Mutating a nanobody against a winged helix-turn-helix regulator

The target is a winged helix-turn-helix transcriptional regulator from Thermomonosporaceae, possibly just one domain of it: MMVELDGEAPLRVQLADLVAARIADGTYPPRTAIPSGAELAAECDVSPRTATEAVKILKARGLVRGVPGKAVIVKADALDVLESTAPEAG

The starting nanobody, numbered sequentially along the chain: QVQLVESGGGLVQPGGSLRLSCAASGFTLSTYNVGWFRQDPGKEREFVAALKVIGGTTAYADSVKGRFTISRDNAKNTLYLQMNNPKPEDTAVYYCARIAPGTATLTEGSADYWGQGTQVTVSS

All structures and effects here are computed predictions, with no binding measurements behind them.

The first variant, Tyr32→Asn/Ala104→Tyr, is predicted to weaken binding. The nanobody's Tyr32, in CDR1, lies against target Arg22 and hydrogen-bonds to Asp25 and Thr27, while Ala104 in CDR3 only grazes target Ala42 and Glu43. Asn is probably too short to replace the ring, but the variant cannot be placed reliably and either mutation could be responsible.

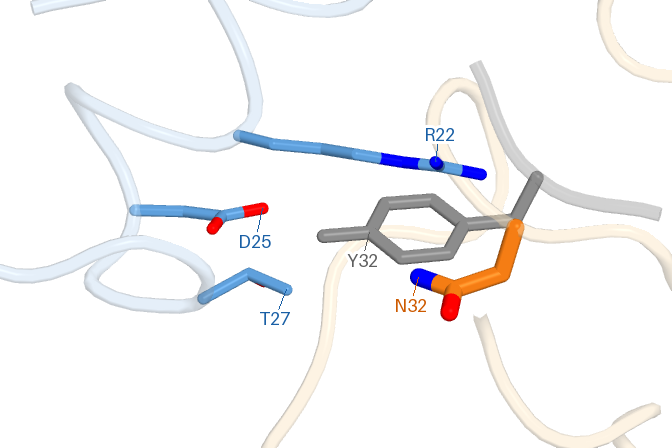
Tyr32→Asn beside Arg22, Asp25 and Thr27, with the old side chain gray, the new one orange and target residues blue. These views use one predicted model apiece and draw its polar contacts as dashes; the description keeps to bonds found in a majority of the models.

Tyr32→Ile/Val53→Tyr gives a large predicted loss, again without a dependable binding mode. Ile cannot make the tyrosine's side-chain hydrogen bonds. Val53 in CDR2 sits against target Leu18 and Cys44, where an aromatic ring may not fit.

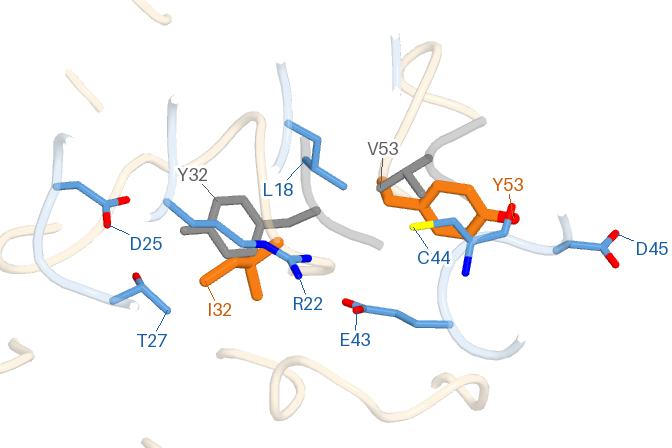
Val53→Tyr and Tyr32→Ile with target Leu18, Arg22, Asp25, Thr27 and Cys44.

With Ile54→Leu/Thr103→Tyr, predicted binding is about unchanged. Ile54 in CDR2 covers a largely hydrophobic patch of target Gln14, Leu15, Leu18, Cys44 and Val46, and Leu retains all but Leu18. Position 103 in CDR3 only brushes target Glu43 either way. The nanobody gains hydrogen bonds to target Glu43 and Asp45, but its Thr31 loses Leu18, Ala21 and Arg22, so the changes may cancel.

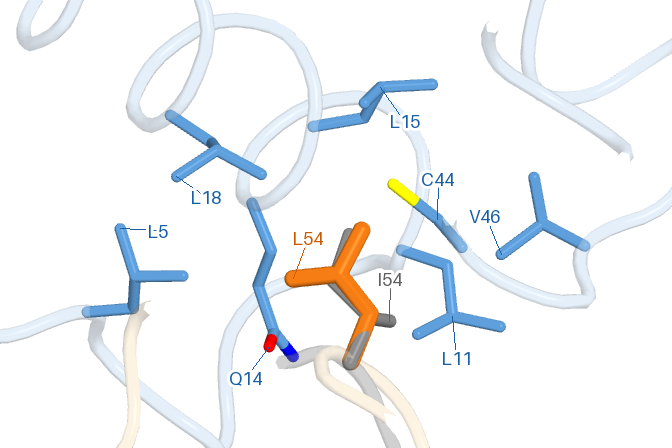
Ile54→Leu among target Gln14, Leu15, Leu18, Cys44 and Val46.

Gly26→Pro/Asn33→Tyr is predicted to weaken binding sharply. These CDR1 residues start out only skimming target Asp25 and Glu43, respectively, and the variant has no trustworthy placement. Proline could distort the loop or tyrosine could crowd the interface, but the contacts don't settle it.

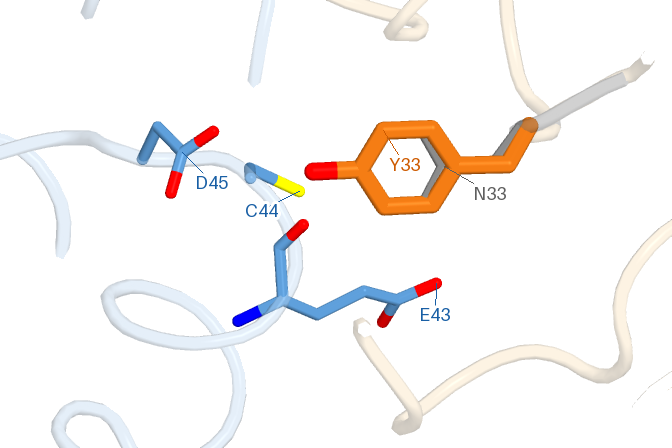
Asn33→Tyr overlaid on the starting pose, near target Glu43, Cys44 and Asp45.

Ile54→Ser/Ala104→Tyr also brings a large predicted loss and an uncertain binding mode. Small, polar Ser would leave the patch around target Leu15 and Leu18 poorly covered. Tyr104 was in an earlier losing variant too, so it may contribute.

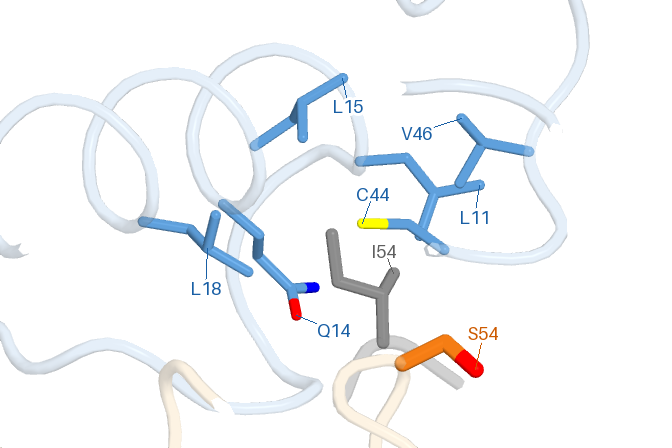
Ile54→Ser overlaid on the starting pose, with target Gln14, Leu15, Leu18, Cys44 and Val46.

Leu29→Ile/Ser110→Thr makes little predicted difference. Neither position, in CDR1 and CDR3 respectively, keeps up contact with the target before or after these conservative swaps. The nanobody's Ile54 loses target Leu15 at no evident cost, and the starting design remains the current lead.

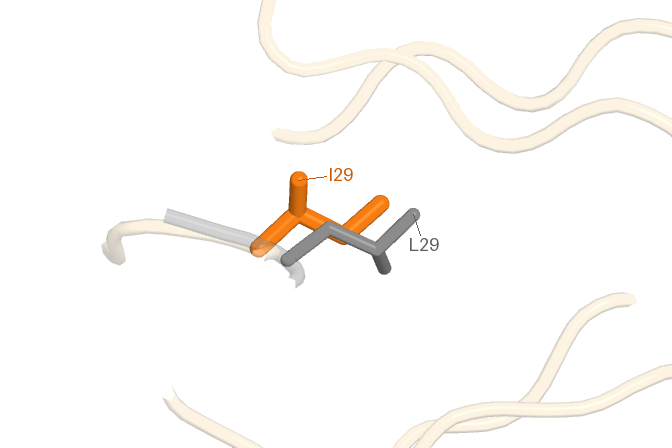
Leu29→Ile, with no target residue close enough to draw.

Ile54→Leu/Gly55→Arg produces a large predicted gain. Gly55 in CDR2 had no lasting contact, whereas Arg lies along target Asp45 and hydrogen-bonds to its backbone. Leu54 holds Gln14, Leu15, Leu18 and Cys44 while releasing Val46. The nanobody's Asn33 also bonds to the target's Glu43 backbone, and Pro101 reaches target Tyr28. Since Leu54 appeared earlier in a neutral pair, Arg55 is the likelier contributor, though it is never tested alone. This variant becomes the current lead.

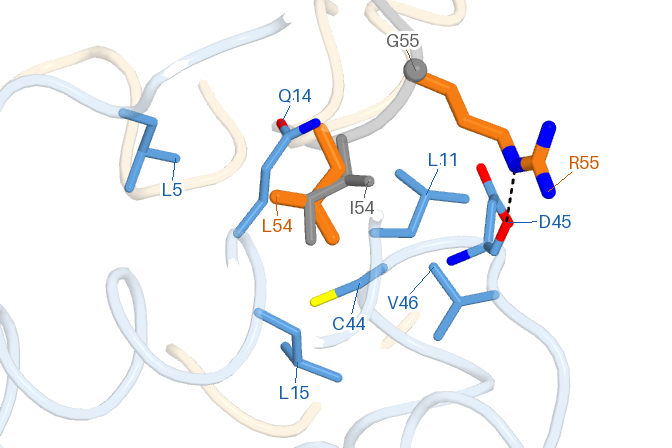
Ile54→Leu and Gly55→Arg with target Gln14, Leu15, Cys44, Asp45 and Val46.

For Asn33→Ser/Lys52→Arg, the prediction is much weaker binding. In the current lead, Asn33 bonds to the target's Glu43 backbone and Lys52 in CDR2 forms a salt bridge with target Asp45. The variant finds no reliable position. Ser may fall short, or Arg may keep the charge while spoiling the geometry.

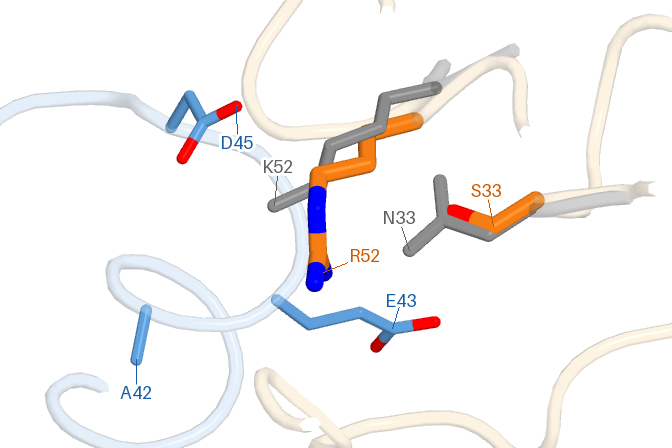
Lys52→Arg and Asn33→Ser overlaid on the earlier pose, near target Ala42, Glu43 and Asp45.

Thr31→Val/Ala104→Leu is predicted to strengthen binding. Val31 in CDR1 keeps threonine's contacts with target Leu5, Leu18 and Ala21, plus the backbone hydrogen bond to Arg22. A methyl in place of a hydroxyl plausibly suits those nonpolar neighbours. Leu104 extends alanine's contact with target Ala42 to include Glu43. Either mutation could explain the gain, which comes despite losing the Asn33 hydrogen bond, the Lys52 salt bridge and a contact between Pro101 and target Arg22. The current lead now carries Val31, Leu54, Arg55 and Leu104.

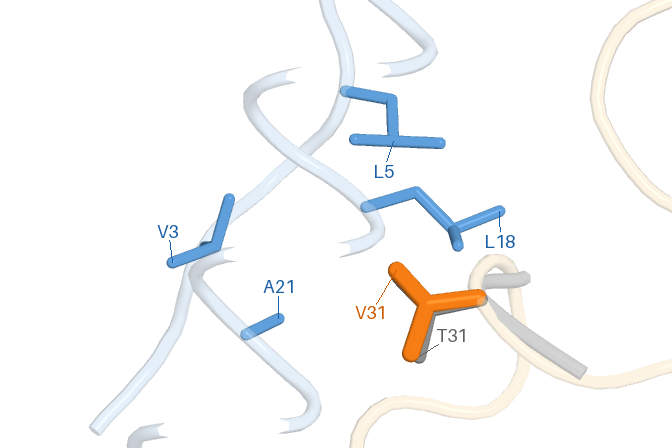
Thr31→Val beside target Val3, Leu5, Leu18 and Ala21.

Val53→Pro/Thr58→Pro shows a predicted loss. Position 53 keeps target Cys44 but trades Leu18 for Glu43, while position 58, also in CDR2, stays off the target. New contacts appear elsewhere, including a hydrogen bond from the nanobody's Thr57 to target Asp45. They may be outweighed by poorer hydrophobic packing or by two prolines constraining the loop.

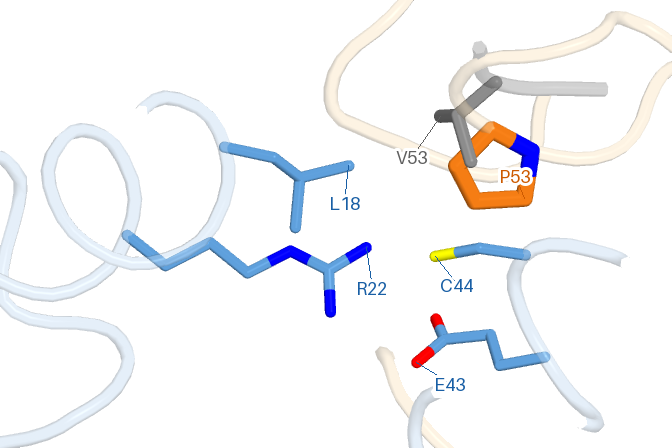
Val53→Pro with target Leu18, Arg22, Glu43 and Cys44.

Ser30→Gly/Pro101→Glu is expected to weaken binding greatly, and its placement is uncertain. Ser30 in CDR1 only grazes target Leu5, while Pro101 in CDR3 rests on target Thr27. Glu would put a negative charge near the target's Glu43, and both mutations could loosen their loops.

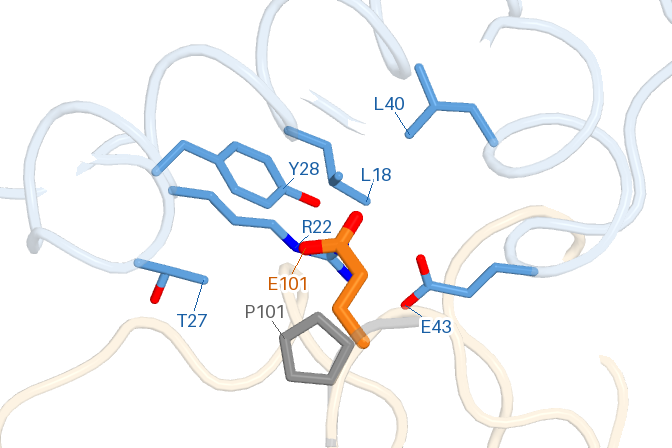
Pro101→Glu overlaid on the earlier pose, near target Arg22, Thr27, Tyr28 and Glu43.

A large predicted loss also follows Tyr32→Gln/Pro101→Phe, with no convincing complex. Gln can hydrogen-bond but lacks the flat ring that lies against target Arg22. Phe may be too bulky for proline's spot beside target Thr27.

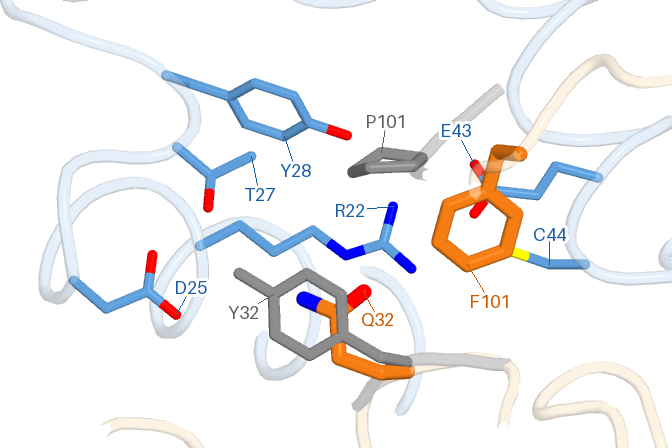
Pro101→Phe and Tyr32→Gln overlaid on the earlier pose, with target Arg22, Asp25, Thr27 and Tyr28.

Arg55→Gln/Pro101→Ala leaves predicted binding roughly level. Gln55 keeps the hydrogen bond to the target's Asp45 backbone and leans on Leu11 instead of Asp45, while the Lys52 salt bridge returns. Ala101 makes only glancing contacts with target Arg22, Thr27, Tyr28 and Glu43. This suggests that position 55 can do without a positive charge and position 101 without proline's ring. The current lead stays as it is.

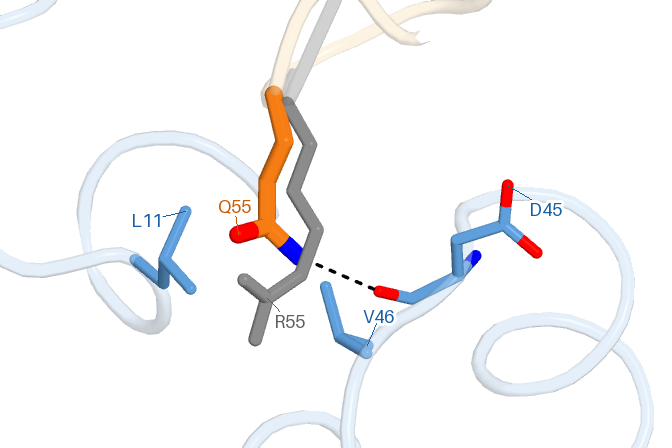
Arg55→Gln beside target Leu11, Asp45 and Val46.

Tyr32→Ile/Leu54→Tyr is predicted to bind far more weakly and cannot be positioned with confidence. It again removes the tyrosine's hydrogen bonds to target Asp25 and Thr27. It also puts a large ring where Leu54 fits against target Gln14, Leu15, Leu18 and Cys44, possibly overfilling that patch.

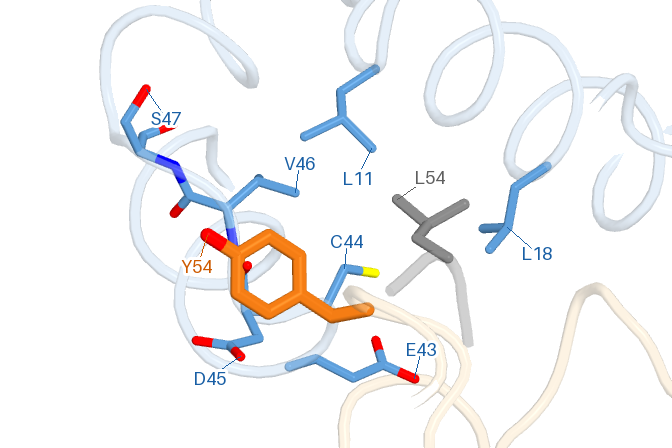
Leu54→Tyr overlaid on the earlier pose, with target Leu11, Leu18, Cys44 and Val46.

Arg55→His/Pro101→Tyr causes a large predicted loss. The nanobody moves to a different pose, where His55 has no stable target contact and Tyr101 has left target Thr27 for Arg61, Leu63, Val81 and Leu82. These new contacts likely reflect a poor fit at the original site.

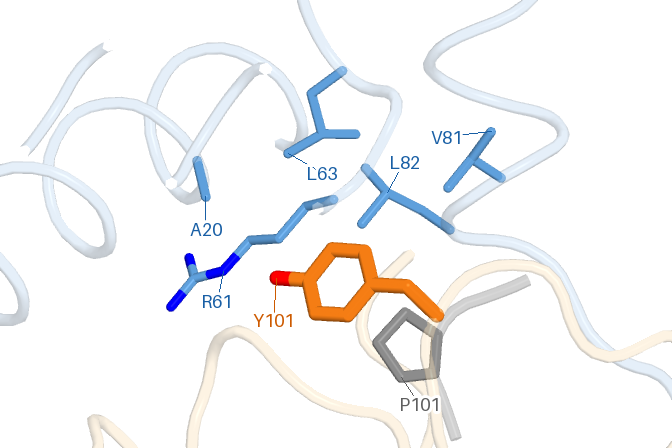
Pro101→Tyr with the old nanobody overlaid on the new pose, near target Arg61, Leu63, Val81 and Leu82.

With Arg55→Tyr/Leu104→Gly, predicted binding drops steeply and no clear pose emerges. A rigid ring may be unable to reach the target's Asp45 backbone as Arg and Gln do, and Gly removes the side chain that covered target Ala42 and Glu43.

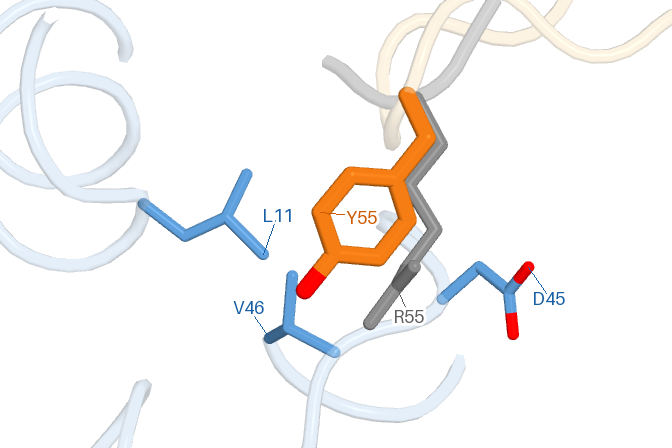
Arg55→Tyr overlaid on the earlier pose, near target Leu11, Asp45 and Val46.

The best design overall is Thr31→Val/Ile54→Leu/Gly55→Arg/Ala104→Leu, with a confidently modelled interface and a large predicted gain over the start: QVQLVESGGGLVQPGGSLRLSCAASGFTLSVYNVGWFRQDPGKEREFVAALKVLRGTTAYADSVKGRFTISRDNAKNTLYLQMNNPKPEDTAVYYCARIAPGTLTLTEGSADYWGQGTQVTVSS

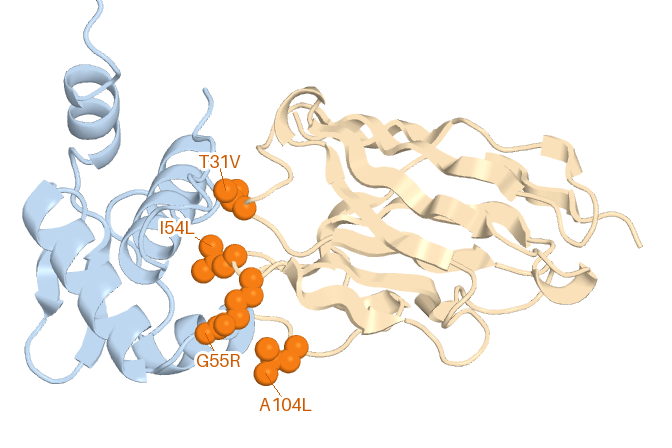
The final complex, with the target pale blue, the nanobody pale orange and the mutated side chains as orange spheres.

Against this target, the predictions favor medium-sized aliphatic side chains on the hydrophobic surface around its Leu18 and Cys44. On the nanobody, that means Val31, Val53 and Leu or Ile at 54, with Leu104 nearby against target Ala42 and Glu43. Around that surface they favor polar anchors: Tyr32 across target Arg22, Asp25 and Thr27, a long, flexible hydrogen-bonding residue such as Arg or Gln at 55 for the Asp45 backbone, and backbone hydrogen bonds from nanobody positions 31 and 102 to target Arg22 and Glu43. Position 101 appears to suit something small and uncharged, such as Pro or Ala.

The predictions disfavor replacing Tyr32, putting aromatic rings at 33, 53, 54, 55, 101 or 104, shrinking 54 or 104 to Ser or Gly respectively, and adding an acid at 101. The same goes for the pairs Asn33→Ser/Lys52→Arg and Val53→Pro/Thr58→Pro. Every variant combines two mutations, so these patterns are firmer than the verdict on any single residue.